# A helical minibinder against a Vigna J domain-containing protein

We begin with an 85-residue helical minibinder and its target, a J domain-containing protein from Vigna.

Starting binder: SEEEAELLENIRLIAFLYSVQIEANGPEELDLEAFRAELSEMISQVIPEMTEEDKAELFEVGRNAPSADQAFEDALAFLKEYVNQ

Target: MFARRNAEEKFKQGNIKGAITCATMAKTLDPKVDGIDETILAYKIHRAVMKKRGNGTTNWYKVLGIRKGFEDDIENIKMQRNKLVVMLNPTKNASVATWGAFRLIYEAWAQLSDPNYQNVNLRRKMRPRRNKITKSACVRCRKWC

This is the structural model for those sequences.
Amino acid sequence: MFARRNAEEKFKQGNIKGAITCATMAKTLDPKVDGIDETILAYKIHRAVMKKRGNGTTNWYKVLGIRKGFEDDIENIKMQRNKLVVMLNPTKNASVATWGAFRLIYEAWAQLSDPNYQNVNLRRKMRPRRNKITKSACVRCRKWC
Amino acid sequence: SEEEAELLENIRLIAFLYSVQIEANGPEELDLEAFRAELSEMISQVIPEMTEEDKAELFEVGRNAPSADQAFEDALAFLKEYVNQ
Repeated sequence: MFARRNAEEKFKQGNIKGAITCATMAKTLDPKVDGIDETILAYKIHRAVMKKRGNGTTNWYKVLGIRKGFEDDIENIKMQRNKLVVMLNPTKNASVATWGAFRLIYEAWAQLSDPNYQNVNLRRKMRPRRNKITKSACVRCRKWC
Repeated sequence: SEEEAELLENIRLIAFLYSVQIEANGPEELDLEAFRAELSEMISQVIPEMTEEDKAELFEVGRNAPSADQAFEDALAFLKEYVNQ
């Protein structure tokens, strides 16, 4: 109970990594504490938004827990959305992070279901990278292998 | 205003929860007491003045929708009209 309350205080202070550590410890000490899994998940969703891509954008696939290679599987994305919505229902938990995490799930779905977002992502996957051609590489392959 | 934008965002979240439950469980799950209690509690946090009769009407809007996507739009439209009265 004290570790769970300490996790909530760390989250309020913006220390999301510390909040995850404390909540994980609380779960380890008492796995039956009510709402602990949902609390840890809520914190991890907020952390996923904080960890921007190298270009400064949010990886909305990571927010939904979509593994690399599955970004074009819309049915898997819907299944992950549904799972997270059930777990993060604001009425089921006592975490200050829950409403914000639920809002982030909606935002992730809104972004990933946008045809423009999907078209850019699908186009990137459907255009395999061109082989780099250097003078040295061309000696062994006279054409684009 | 900032308050109006937050209200609009929160009613979108209500409609979102609603549509996800329909897609995951089918529209007949909207009759389950547990789901109605969950959705009712979320509504009460956002629109505390909404009566049980109005909530029941919202549930029927979603149940009668031909798809989860349409249930989202219909529920959102219902809630927008309700808060603009």

The binder lays helix 1 across two target helices. In the middle, its L13, F16, L17 and V20 cover a largely hydrophobic patch around the target's V85, W99, F102 and Y106. At one end, binder N10 hydrogen-bonds to target R103; at the other, binder E23 forms salt bridges with target K78 and R81. Helix 3 runs alongside, meeting the target's W99 and its loop from N89 to T91.

No experiment backs what follows: structures and binding outcomes alike are predictions. Each trial modifies the best design so far, which we call the parent. Replacements are always in the binder.

## Helix 1 and the aromatic patch

The first trial, E9Q+V46L, is predicted to keep the parent's affinity. Binder E9 rests against target R103, whereas Q9 just grazes target Y106, and L46 gives up the valine's contact with target W99. Binder D69 meanwhile gains a salt bridge to target K78, which may compensate. The parent stays.

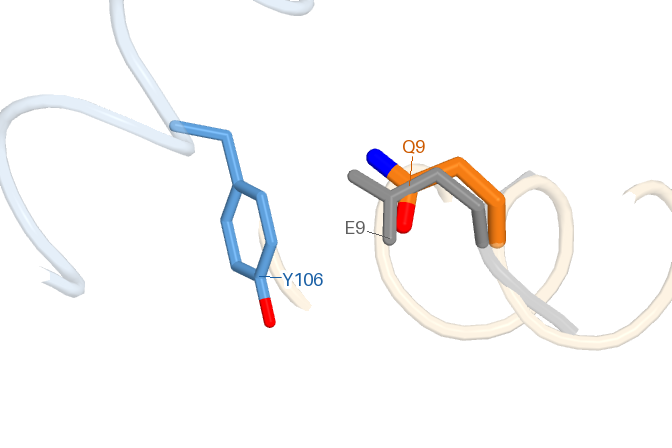
E9Q near target Y106, with the old side chain in gray, the new one in orange and target residues in blue. These views use one predicted model apiece and draw its polar contacts as dashes; some don't hold up in repeat predictions, and the text doesn't count them.

Here is the prediction for L13E+V20E: binding is sharply down. In the parent, L13 nestles among the target's W99, F102, R103 and Y106, and V20 lies against its R81, N82 and V85. The variant has no reliable placement, plausibly because burying carboxylates costs them their surrounding water.

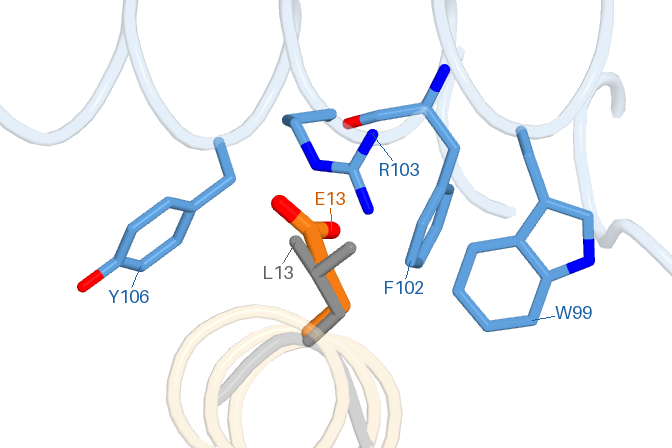
L13E with target W99, F102, R103 and Y106.

With L13K+L17F included, the binder is expected to fall far short of the parent. Again no dependable arrangement emerges. Lysine brings a positive charge beside target R103, and phenylalanine adds bulk where L17 meets target F102. Either could be responsible, though position 13 has now fared badly with both signs of charge.

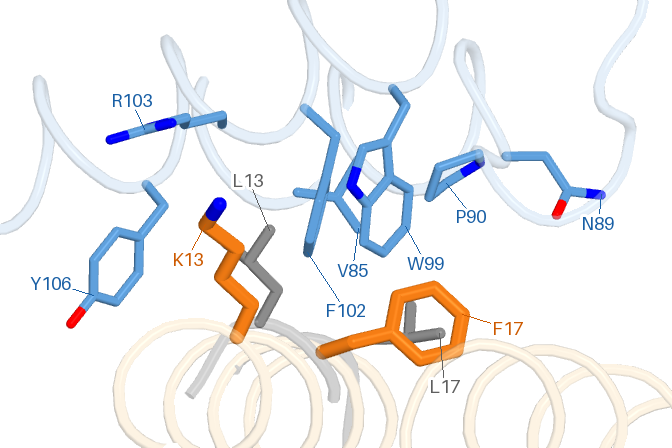
L13K+L17F amid target residues including W99, F102, R103 and Y106.

The R12E+N25Y variant shows better predicted binding. Binder R12 leans on target Y106; E12 keeps that contact and adds a hydrogen bond. An acid may also suit this arginine-bearing surface. Y25 brushes target V86, where N25 had no lasting contact, while binder Q45 loses its hydrogen bond to target W99. We cannot divide the credit, and both replacements enter the parent.

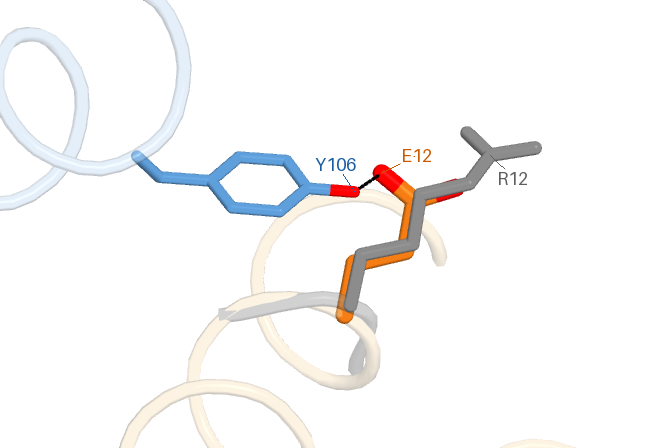
R12E beside target Y106.

Under L17A+Y25L, interaction with the target is predicted to be disfavoured. A17 still reaches target F102, but a methyl group covers less of a ring than leucine does. L25 loses the tyrosine's light touch on target V86. Reduced hydrophobic coverage is a reasonable reading, and we keep the parent.

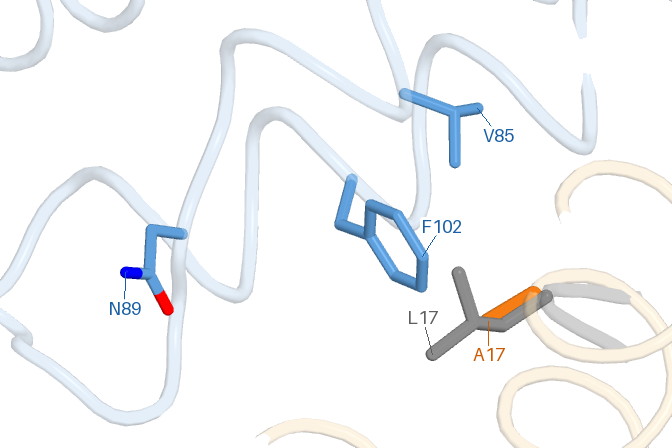
L17A with target V85, N89 and F102.

## Helix 3 and the target's loop

The V20A+M42L variant will presumably bind more weakly than the parent, going by the prediction. A20 retains target V85 but lets go of R81 and N82. Binder M42 stretches across the target's P90, T91, W99 and F102, while the shorter, branched leucine reaches only W99. The binder shifts, and new contacts, including its D69 with target K78, apparently do not repay the loss.

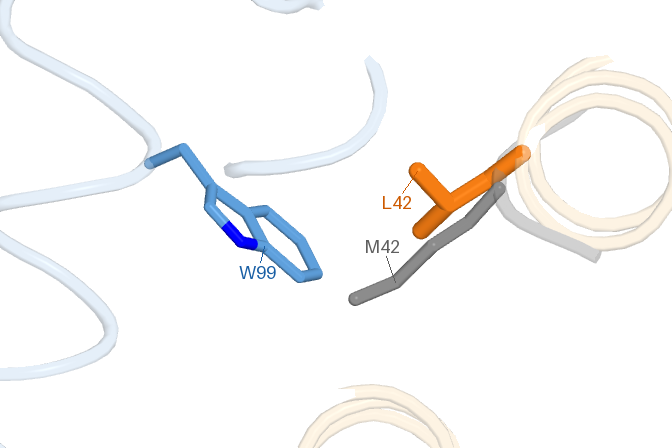
M42L against target W99.

The E23Q+E41W variant is predicted to lose a great deal of affinity. Neutral Q23 trades the salt bridges with target K78 and R81 for hydrogen bonds to R81 and N82. W41 keeps the glutamate's contact with target T91 and adds P90. Losing the charge pairing is the likelier cause, although the bulky tryptophan may contribute.

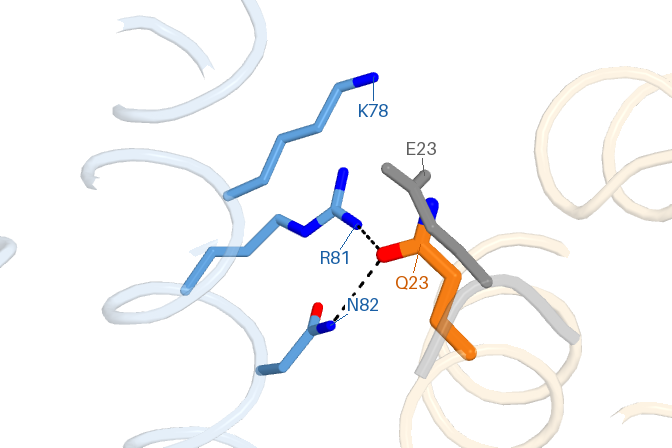
E23Q with target K78, R81 and N82.

For E38G+G62V, the computed call is that binding is up. Glycine surrenders E38's hydrogen bond to target N89 and only skims P90 and T91; position 62 has no steady contact before or after. Binder L17 gains target V85 and binder Q21 gains target P90, though F16, A24 and E41 each lose a contact. Perhaps removing a side chain lets the binder settle differently against the loop, or valine steadies helix 4. Both replacements carry forward.

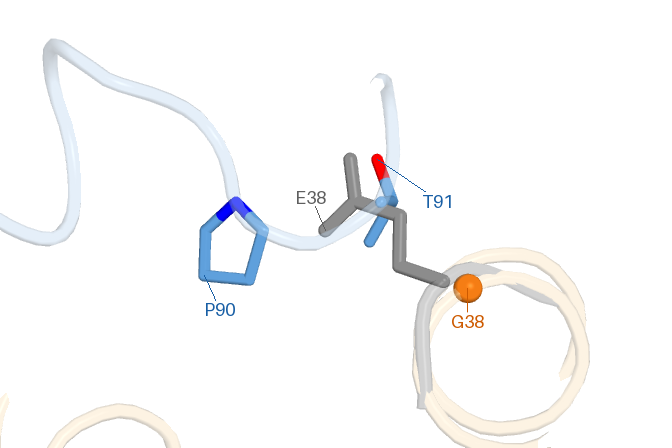
E38G next to target P90 and T91.

## The middle of helix 1

As long as E9R+N10V+F16A+L17A is included, the binder is expected to underperform the parent badly. It finds no convincing position on the target. The alanines strip away side chains that cover the target's R81, V85, F102, I105 and Y106. Valine cannot make N10's hydrogen bonds to target W99 and R103, and R9 puts like charge near R103. No single culprit can be picked out.

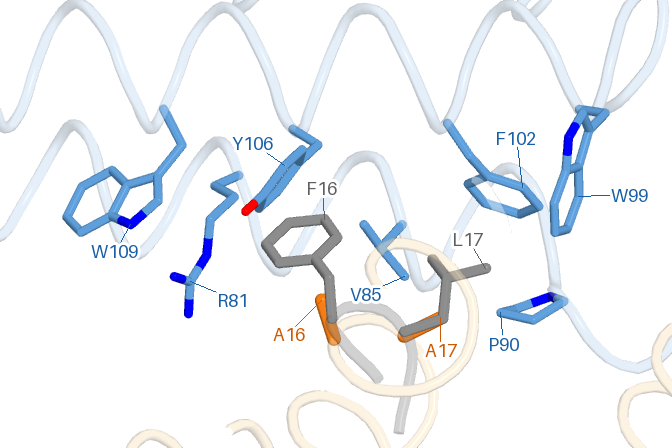
F16A+L17A facing target residues including R81, V85, F102 and Y106.

The L17F+V20Y variant shows far poorer predicted binding. Binder L17 and V20 both sit on target V85, with F102 and N82 on either side. With aromatic rings in their place, the complex cannot be modelled with confidence. Crowding is a plausible reason, so hydrophobic character alone is probably not enough here.

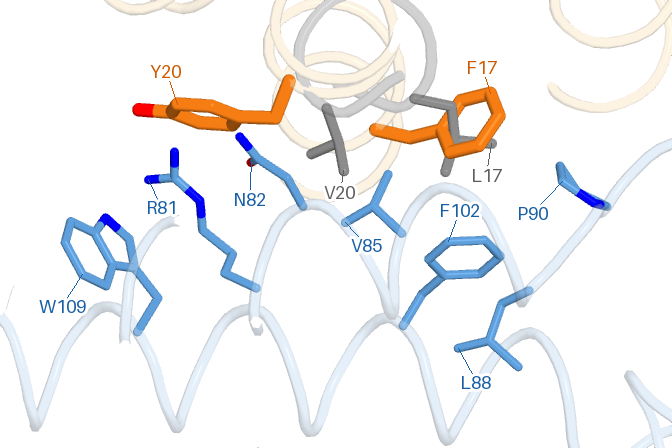
L17F+V20Y with target residues including N82, V85, P90 and F102.

## The outer helices and the rim of the interface

With E29I+D54E+A65S+K80R, the modelled interaction is favoured. None of these positions holds a steady target contact, before or after, and the only change noted at the interface is that binder M42 leaves target P90. The contacts do not explain this gain; an effect on the binder's own fold is a guess. The whole set joins the parent.

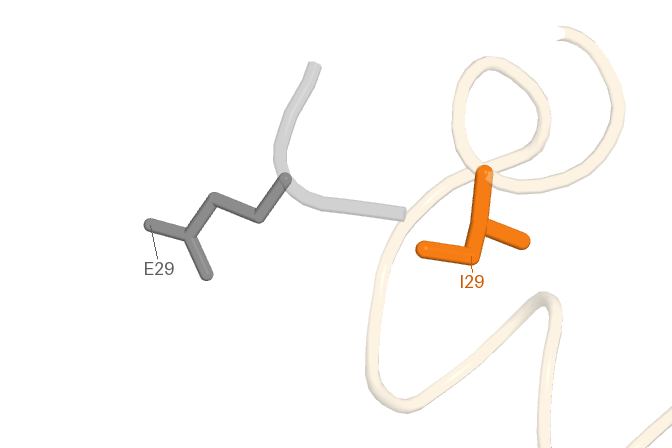
E29I, with no target residue close enough to be drawn.

The E12I+A24I+F35M+V46L variant will presumably show weaker computed binding than the parent. I24 spreads over the target's N82, V85 and V86, where alanine only grazed V86. M35 and L46 keep their predecessors' partners, target T91 and W99. But I12 cannot hydrogen-bond to target Y106, binder N10 loses target W99, and binder Q21 leaves target P90. The added hydrophobic contact seems not to cover those losses.

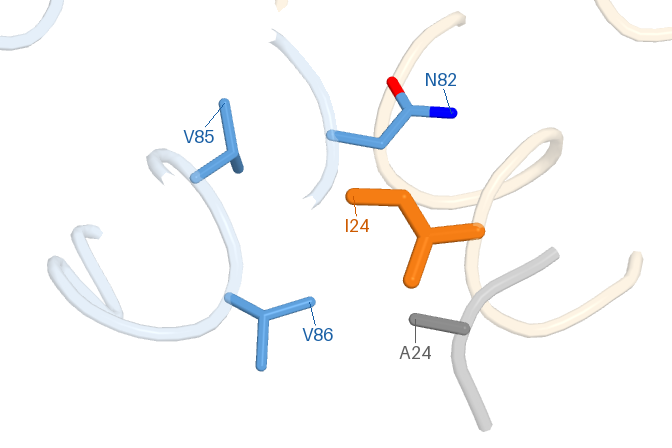
A24I against target N82, V85 and V86.

The E12L+V20D variant is expected to lose much of the parent's affinity. No trustworthy complex emerges. Leucine cannot supply the hydrogen bond to target Y106, and aspartate puts a charge where valine covered target V85. This echoes the earlier trial with glutamate at position 20, although neither acid is tested alone.

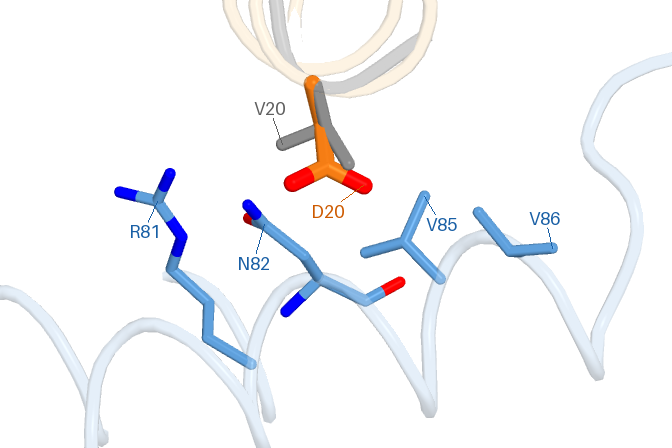
V20D with target R81, N82, V85 and V86.

The prediction for E9L+L17I+E23S+V46L is that binding is steeply down. In this parent, E9 forms a salt bridge with target R103; L9 merely lies against R103 and Y106, and binder N10 loses its bond to R103 too. S23 abandons the salt bridges to target K78 and R81, scarcely reaching N82. I17 keeps target F102 but swaps V85 and W99 for P90, while L46 stays on W99. Losing charge pairs at both ends of the helix is the most likely explanation.

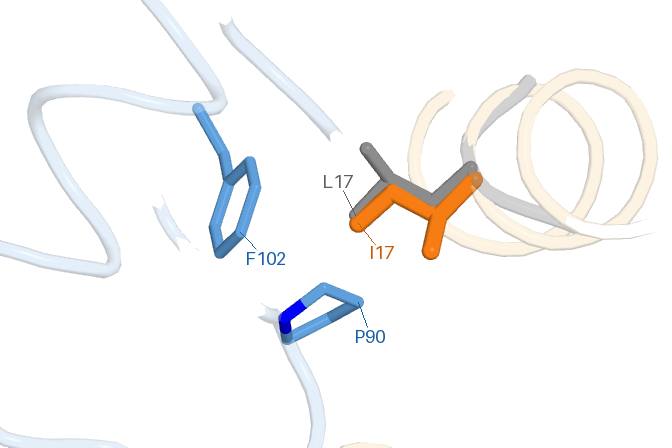
L17I with target P90 and F102.

With E12Y+G38L in place, the binder is predicted to trail the parent by a wide margin. Y12 loses the hydrogen bond to target Y106 and hardly meets it. L38 only brushes target P90, while binder F16 and L17 come off target V85 and binder Q21 leaves P90. The leucine may prop the surfaces apart, though we cannot separate that from the change at position 12.

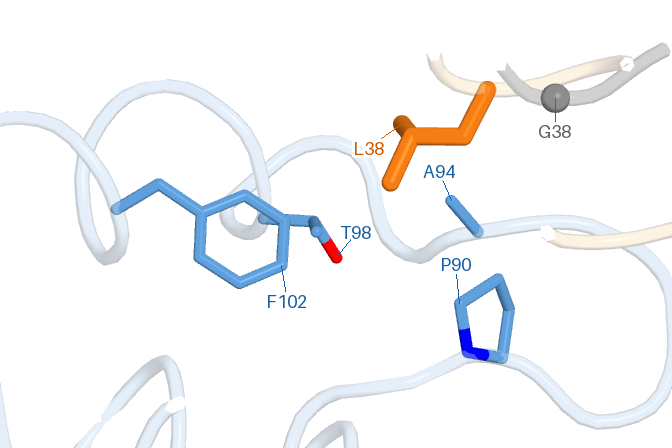
G38L near target P90, A94, T98 and F102.

## Along helix 1, from R103 to P90 of the target

The E9K+N10T variant shows poorer binding in the model. K9 replaces the salt bridge to target R103 with glancing contacts to R103 and Y106. T10 still rests on target W99, but lacks asparagine's hydrogen bonds to W99 and R103. Packing also changes further along, with binder L17 leaving target V85. This end of the helix appears to need polar groups matched to their partners.

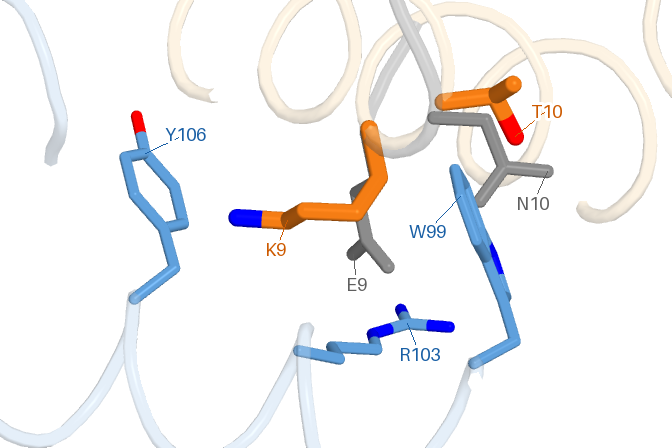
E9K+N10T with target W99, R103 and Y106.

Under E9N+F16D+Y25V+G38S, the interaction is predicted to be strongly disfavoured. The binder has no well-defined placement. The replacements remove the acid paired with target R103, shorten the side chain on target V86 and add one beside the loop. The chief suspect is D16, a small charged group where phenylalanine spanned the target's R81, V85, I105 and Y106.

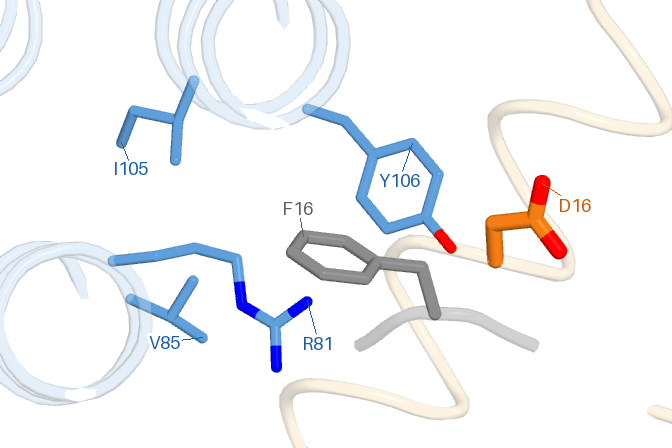
F16D with target R81, V85, I105 and Y106.

The L17I+Q21Y variant will presumably bind on par with the parent, as computed. I17 keeps target W99 and F102, exchanging V85 for P90. Y21 retains the glutamine's contact with target P90 and extends over V85 and V86, perhaps filling in for the leucine. Binder E23 loses its hydrogen bond to target N82 but keeps its salt bridges. The parent stays.

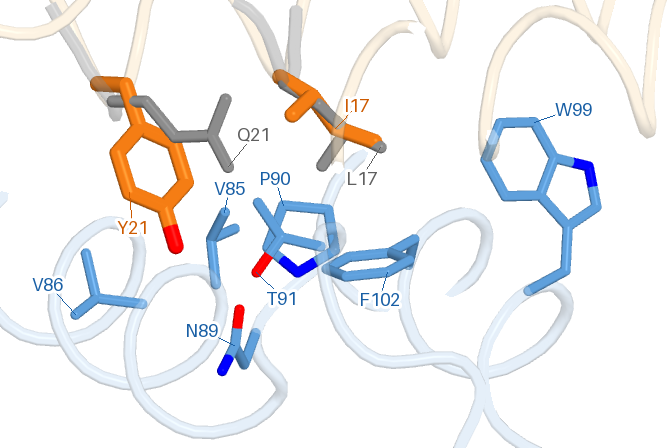
L17I+Q21Y with target residues including V85, V86, P90, W99 and F102.

## What this target wants

The best design overall combines R12E+N25Y, E38G+G62V and E29I+D54E+A65S+K80R. It is predicted to bind far better than the start, with a confidently modelled interface.

Final binder: SEEEAELLENIELIAFLYSVQIEAYGPEILDLEAFRAGLSEMISQVIPEMTEEEKAELFEVVRNSPSADQAFEDALAFLREYVNQ

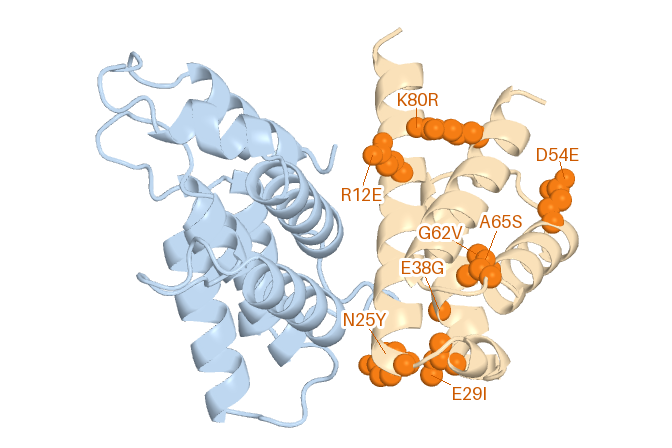
The final complex, with the target in pale blue, the binder in pale orange and side chains that differ from the start as orange spheres.

Because replacements come in groups, the lessons for single positions are inferences. The predictions favor a hydrophobic stripe on binder helix 1: leucine at 13 among the target's W99, F102 and Y106, phenylalanine at 16, a medium aliphatic side chain at 17, and valine at 20 on target V85. They disfavor charge at 13, 16 or 20, trimming 16, 17 or 20 to alanine, and aromatic rings at 17 or 20.

Around that stripe, they favor matched polar partners. Binder E23 pairs with target K78 and R81, binder E12 hydrogen-bonds to target Y106, and binder N10 to target W99 and R103. Binder E9 also pairs with R103, although glutamine is tolerated there early on. Variants with hydrophobic residues at 12, a base at 9 or no acid at 23 all fare worse.

Finally, the predictions favor tyrosine at binder position 25 against target V86, methionine at 42 and an aliphatic side chain at 46 against target W99, and glycine at 38, leaving room beside the target's loop.